Side-chain substitutions in a minibinder against an aphid SUMO-like protein

The site on small ubiquitin-related modifier 2-like from Aphidini posed a mixed chemical problem. It combined an exposed strand edge, nonpolar side chains bordered by charged ones, and an aromatic tail, so a binder had to accommodate backbone hydrogen bonding, hydrophobic burial and charge together. All structures, and all judgments of whether binding rose, fell or held, were computed rather than measured.

Target sequence: MAGNKGDAPEHINLKVLSPDNNVINFKMRIHTPFKKLMNAYCGRTGMDKTTTRFRYDGERFNETDTPYSTRMKEGDTIEVYLEQTGGCFYFNDY

Starting 90-residue binder: SQQQQQQDDLPGSYIIDDNGDVRPVNKNPEVLRLNYRSMFRIQLKNLLLKVRQVLKIKSPRKRRRYLRRIRRQLRRRMRRHRREMRAAAQ

Backbone model:
């Protein structure tokens, strides 16, 4: 039986880096779906979720993924990109 | 460790709970005001970028429609900002 410190509520600090180098730190449980982070980021910054893309280590991840399922580590960075739609501007205010 | 605690106290740090509610980590009034001001500036910058895109729309009717939506969004963000600044002032 191991009374180890890994049993505590597992929170992780993740940095979200915008295309213009603004960084916002988010703290979340390692089992919370990234849908929550994406919504939080877009809500706080005013970026449009439908044109915003999130990547970790160059790869997209799903809204249903978690810090645990993606094996992200403390202080890791998620990168934000704007998706270009073939020269047509996309507008959806939410 | 002290480094992790100091990182949690940085301006711009937020906690996301399991319900998706978002709160600043540091509740110090001065930090809250800085945090809310910094976020409001980011929000205004992103709205300006939307205006620039909308001004490229050739249809005047469509352009006016989108500008009205941006104005409504600005009003909502201003109301939220006032509420946040009031809350930070206690």
């Amino acid at each position: 039986m191991a009374g180890n410190k890994g049993d505590a509520p597992e929170h992780i600090n993740l940095k979200v880096l915008s295309p213009d180098n603004n960084v916002i730190n988010f703290k979340m449980r390692i089992h919370t779906p990234f849908k929550k982070l994406m919504n939080a980021y877009c809500g706080r910054t005013g970026m449009d979720k439908t044109t915003t893309r999130f990547r970790y280590d160059g790869e997209r991840f799903n809204e249903t993924d978690t810090p645990y399922s993606t094996r992200m580590k403390e202080g890791d960075t998620i990168e934000v990109y704007l998706e270009q739609t073939g020269g047509c501007f996309y507008f959806n205010d939410y | 460790s002290q480094q992790q605690q100091q990182q949690d106290d940085l301006p711009g740090s937020y906690i996301i709970d399991d319900n998706g509610d978002v709160r600043p980590v540091n509740k110090n009034p001065e930090v809250l005001r800085l945090n809310y001001r910094s976020m409001f500036r980011i929000q205004l910058k992103n709205l300006l970028l939307k205006v620039r895109q909308v001004l490229k729309i050739k249809s005047p009717r469509k352009r006016r429609r989108y500008l009205r939506r941006i104005r409504r969004q600005l009003r909502r963000r201003m109301r939220r900002h006032r509420r946040e600044m009031r809350a930070a002032a206690q």

In the starting model, the binder's first strand paired with target N25 and K27. Its first helix lay against target I24, R44 and T45, and both helices reached the tail at target F89 and F91. Each trial was made on the running best and compared with it, and substitutions were carried forward only where stated.

In trial 1, introducing I57→R drew a predicted verdict of no change in binding. The binder's loop isoleucine had rested against target F89, whereas arginine found no stable partner. Several neighboring contacts with the tail also disappeared, while binder K50 gained a salt bridge to target D48, which may have compensated.

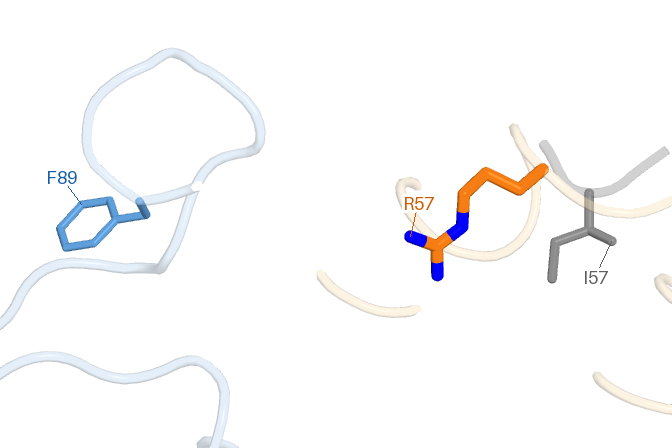
I57→R beside target F89, with the old side chain gray, the new one orange and target residues blue, as in all close-ups. Dashes in these pictures mark polar contacts in a single prediction; the text goes by what most predictions agree on, which may be fewer bonds.

In trial 2, the M39→R variant was predicted to bind far less tightly than the running best. Methionine in the binder's first helix had nestled among target I24, R44 and T45, and with arginine no reliable bound arrangement emerged. A positive charge probably suited neither the nonpolar I24 nor the like-charged R44.

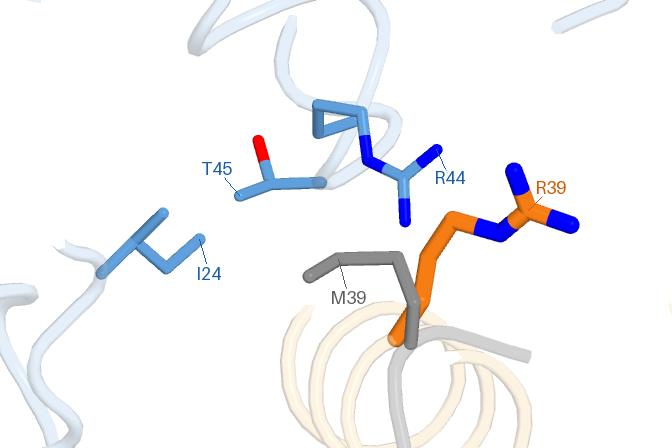
M39→R with target I24, R44 and T45.

In trial 3, I15→T and R77→H together were expected to improve binding, and both were carried forward. In the binder's first strand, isoleucine had leaned on target K27, which threonine only grazed. In the second helix, arginine's hydrogen bond to the backbone of target G43 gave way to a faint histidine contact with G46. Binder Y14 also lost touch with target R44. These losses did not explain the gain, and neither substitution could be credited alone.

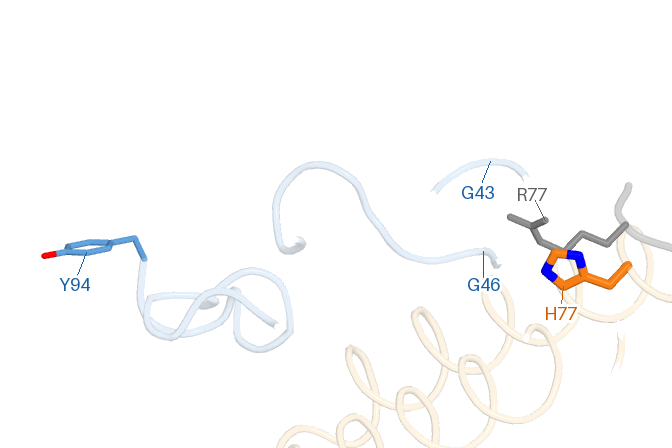
R77→H with target G43, G46 and Y94.

For D8→F with Y66→P in trial 4, the model expected binding to hold. The binder's loop aspartate gave up a salt bridge to target K27, and phenylalanine settled against target N13. Proline, usually disruptive in a helix, removed the contact between the binder's second helix and target F91 at position 66. Either both changes mattered little or their effects canceled.

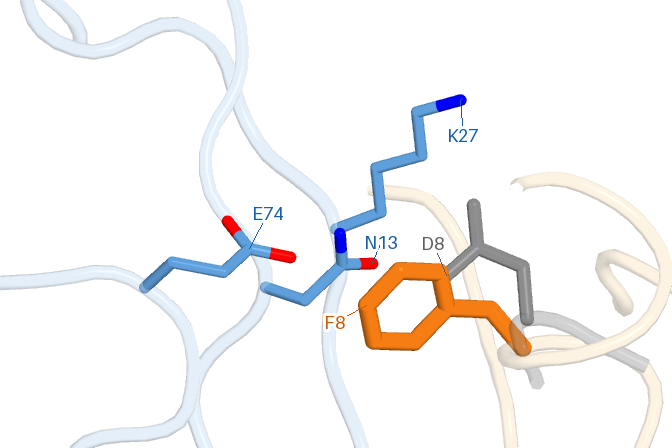
D8→F with target N13, K27 and E74.

In trial 5, K45→E amounted to a predicted upgrade and joined the running best. Lysine in the binder's first helix had lain against target D20 and formed a salt bridge with it. Glutamate put a like charge near D20 but hydrogen-bonded to target N22. Charge pairing alone would have suggested the opposite result. The new bond may have outweighed the repulsion, or an acid may have better suited this strongly basic binder.

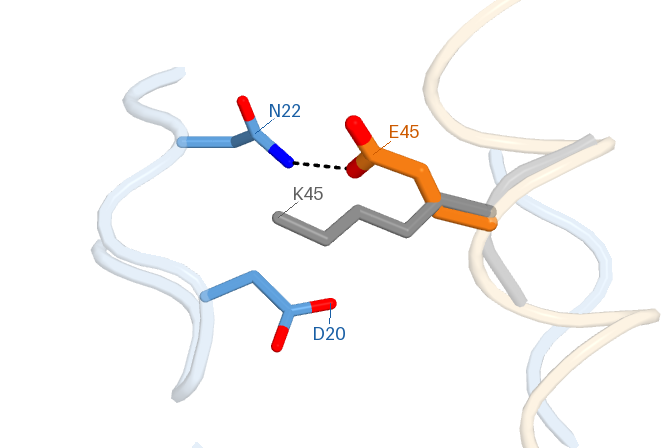
K45→E with target D20 and N22.

When Y66→R and I70→T were introduced in trial 6, the computed verdict was no change. Both original residues had met target F91 from the binder's second helix, and neither polar replacement held a lasting contact. Binder I16 also lost contact with target K36. As in the earlier trials affecting the tail, hydrophobic contact there appeared dispensable.

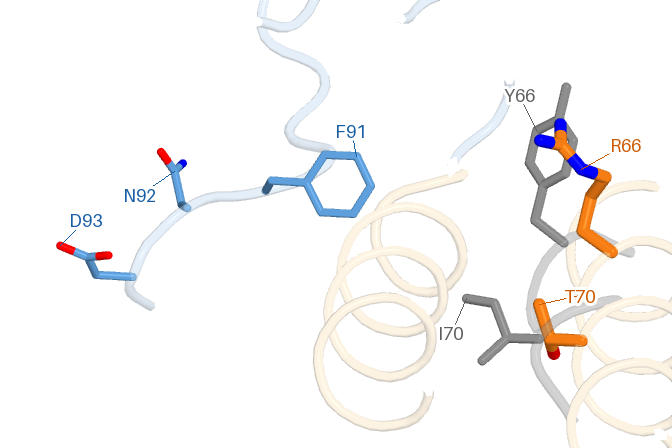
Y66→R and I70→T with target F91, N92 and D93.

The K58→R variant in trial 7 was modelled as binding about as tightly as the running best. This binder loop position had no persistent target contact with either side chain, and the exchange preserved its positive charge.

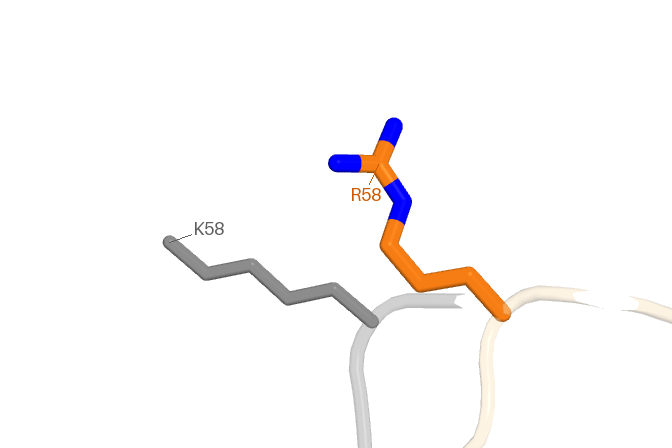
K58→R, with no target residue close enough to be drawn.

In trial 8, Q7→P was expected to leave binding as it was. Glutamine in the binder's N-terminal loop had not engaged the target consistently, and proline merely brushed target N13 and N25. The hydrogen bond from binder S13 to target N25 was lost without evident cost.

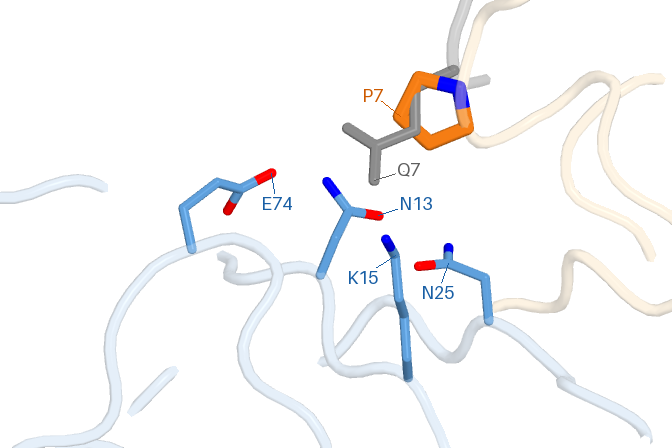
Q7→P with target N13, K15, N25 and E74.

For D18→E in trial 9, the model expected binding to hold. Aspartate in the loop after the binder's first strand had formed a salt bridge with target R29 and a hydrogen bond with T32. The longer glutamate replaced these with a backbone hydrogen bond to target K36, suggesting that this loop had more than one acceptable arrangement.

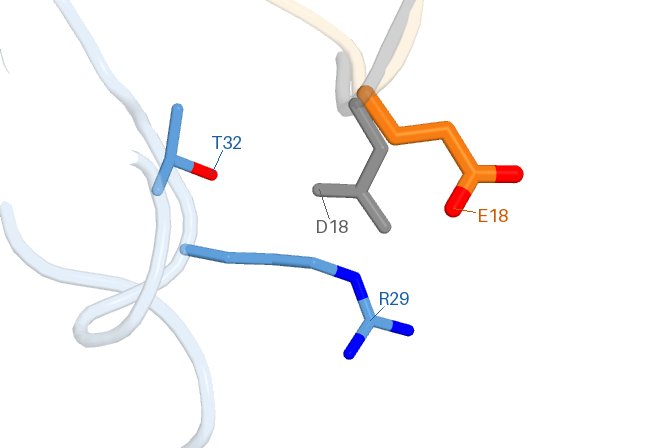
D18→E with target R29 and T32.

In trial 10, K62→R was a neutral substitution for predicted binding. Lysine in the binder's second helix had only skimmed target D93, and arginine made no regular contact, so there was probably little to lose.

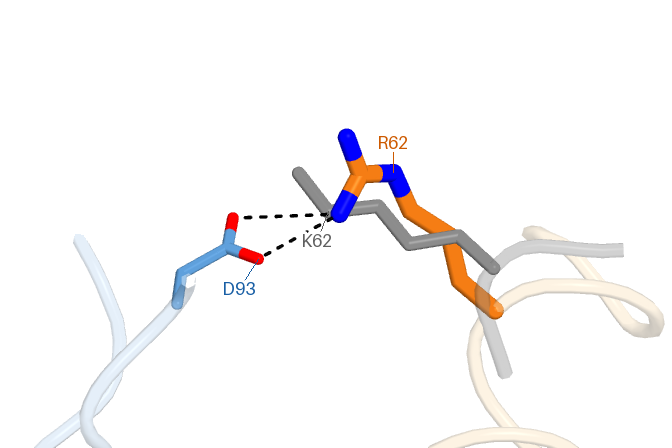
K62→R with target D93.

When Y14→L and E45→Y were introduced in trial 11, the computed verdict was a large impairment. The tyrosine of the binder's first strand had covered target I24 and F26 while its backbone paired with N25 and K27. Leucine retained only the K27 pairing. At binder position 45, tyrosine abandoned the hydrogen bond to target N22 and lay against P19, D20 and M47. The binder shifted, gaining contacts with target S18 and G46 but losing others along the strand and adjoining loop. Weakened strand anchoring was a plausible cause, although neither substitution was tested alone.

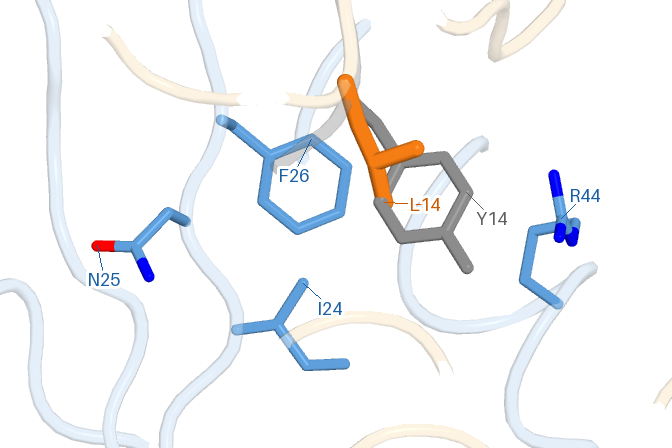
Y14→L with target I24, N25, F26 and R44.

The I42→R variant in trial 12 was predicted to bind far less tightly than the running best. Isoleucine in the binder's first helix had fitted against target N22, I24 and T45. Arginine kept the N22 contact and added a hydrogen bond to S18 and a salt bridge to D20, but left I24 and T45. Binder M39 also lost target T45, and binder E45 lost its bond to N22. The new polar interactions apparently could not repay the disturbance of a close nonpolar fit.

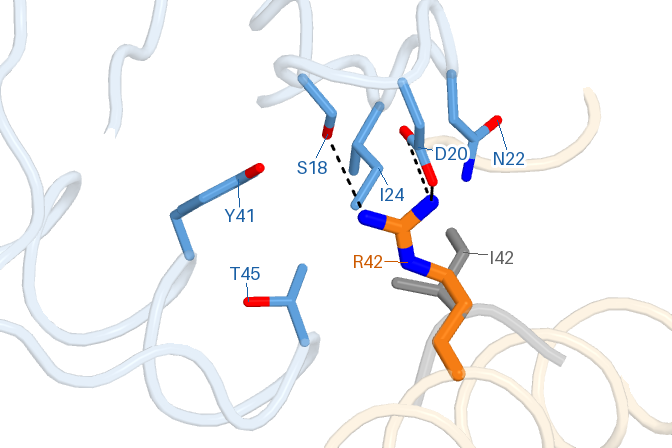
I42→R with target S18, D20, N22, I24, Y41 and T45.

In trial 13, Q73→E was expected to leave binding unchanged. Neither side chain engaged the target stably from this position in the binder's second helix. The contacts of binder S13 with target N25 and binder I70 with target F91 lapsed, again without apparent penalty.

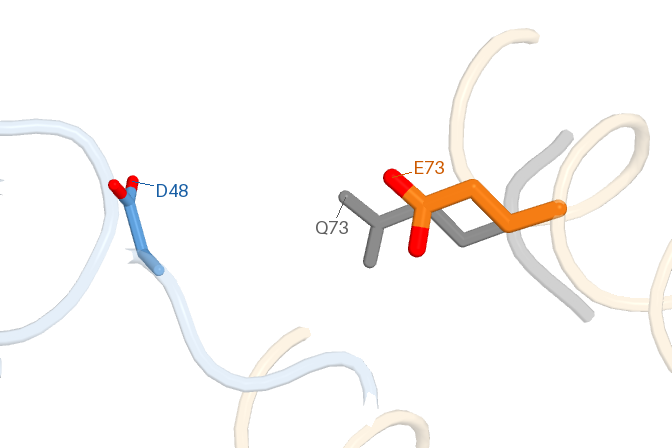
Q73→E with target D48.

For D8→Y in trial 14, the model expected binding to hold. The binder's loop aspartate had no enduring contact in this running best, whereas tyrosine spread across target N13, N25 and E74. The bond from binder S13 to target N25 disappeared. As with phenylalanine earlier, an aromatic ring here added contact without a discernible benefit.

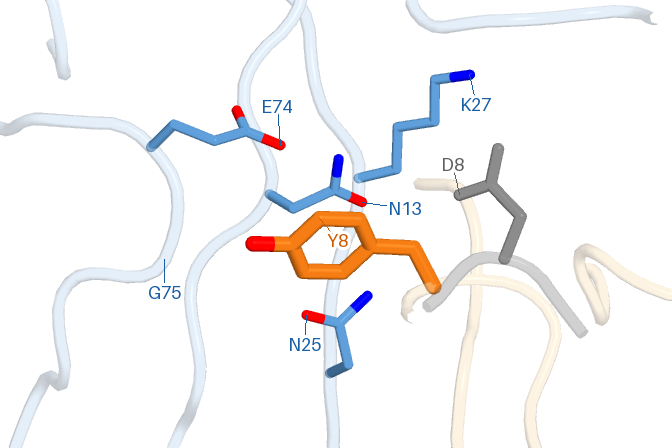
D8→Y with target N13, N25, K27, E74 and G75.

In trial 15, E84→H amounted to a predicted downgrade. Glutamate in the binder's second helix had formed a salt bridge with target R44. Histidine made no sustained contact, and binder R80 also lost its contact with R44. The acid probably served both to hold R44 and to offset the positive charge of R80 nearby.

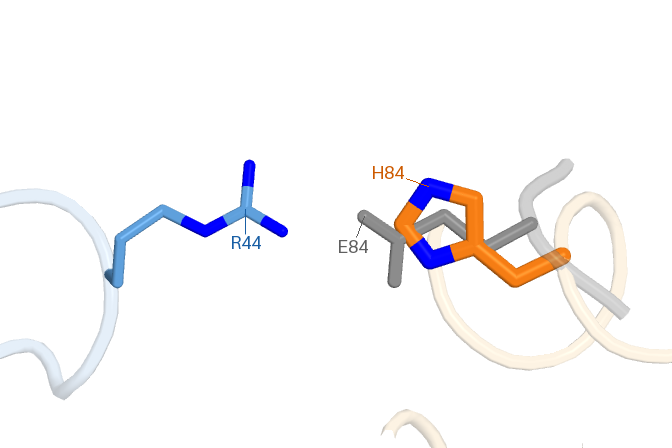
E84→H with target R44.

When G12→P was introduced in trial 16, the computed verdict was improvement, and the substitution was carried forward. Both residues made the same backbone hydrogen bond to target N25 from the loop entering the binder's first strand. Binder Y14 regained target R44, while binder T15 and I42 lost contact with target K27 and T45, respectively. Proline restricts backbone motion and may have held the loop ready for strand pairing.

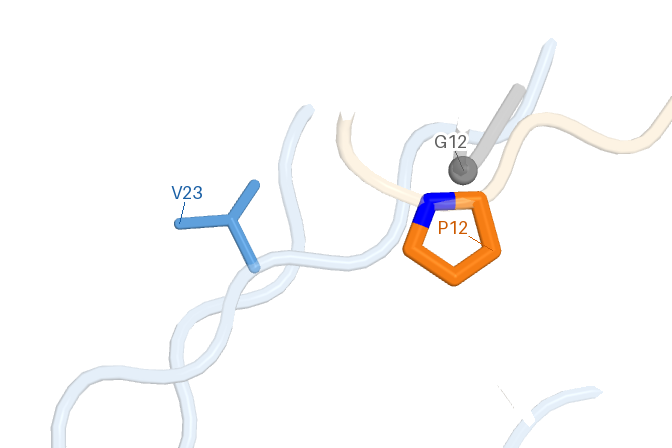
G12→P with target V23.

The I42→V variant in trial 17 was predicted to bind about as tightly as the running best. The smaller side chain stayed against target N22 but no longer reached I24, and binder N46 lost its hydrogen bond to the backbone of target T45. Set beside the arginine result, this suggested that the position tolerated less bulk far better than a long, charged group.

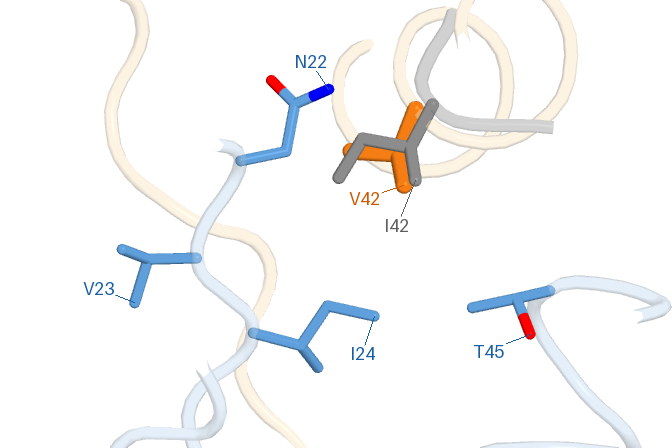
I42→V with target N22, V23, I24 and T45.

The overall best design carried G12→P, I15→T, K45→E and R77→H. It was predicted to bind far better than the starting design, and its interface was modelled with confidence.

Final sequence: SQQQQQQDDLPPSYTIDDNGDVRPVNKNPEVLRLNYRSMFRIQLENLLLKVRQVLKIKSPRKRRRYLRRIRRQLRRHMRRHRREMRAAAQ

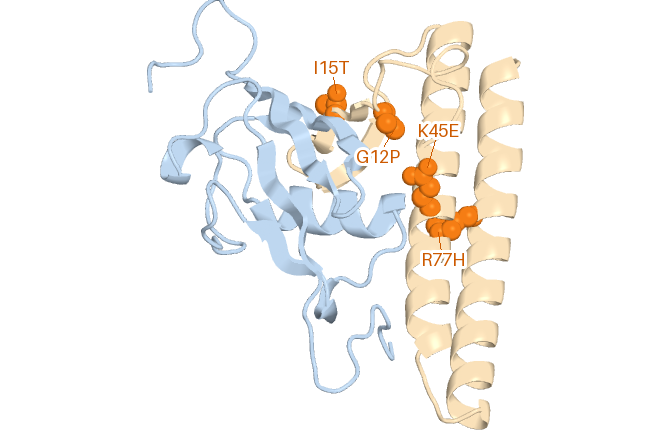
The final complex, with the target pale blue, the binder pale orange and side chains that differ from the start shown as orange spheres.

Overall, the predictions favored a binder strand paired with target N25 and K27 and entered through proline at position 12. Binder Y14 covered target I24 and F26, although its importance was tested only jointly, and the unvaried I16 filled the surface around F26, L37 and A40. Beside target I24, the predictions favored nonpolar side chains: methionine at binder position 39 and isoleucine or valine at 42. They also favored glutamate at 45, within hydrogen-bonding reach of target N22, and at 84, opposite target R44. Threonine at 15 and histidine at 77 were supported only as a pair, while the binder's N-terminal positions 7 and 8 and its contacts with the aromatic tail were permissive. The changes to avoid, on these predictions, were arginine at 39 or 42, loss of the acid at 84, and leucine at 14 combined with tyrosine at 45.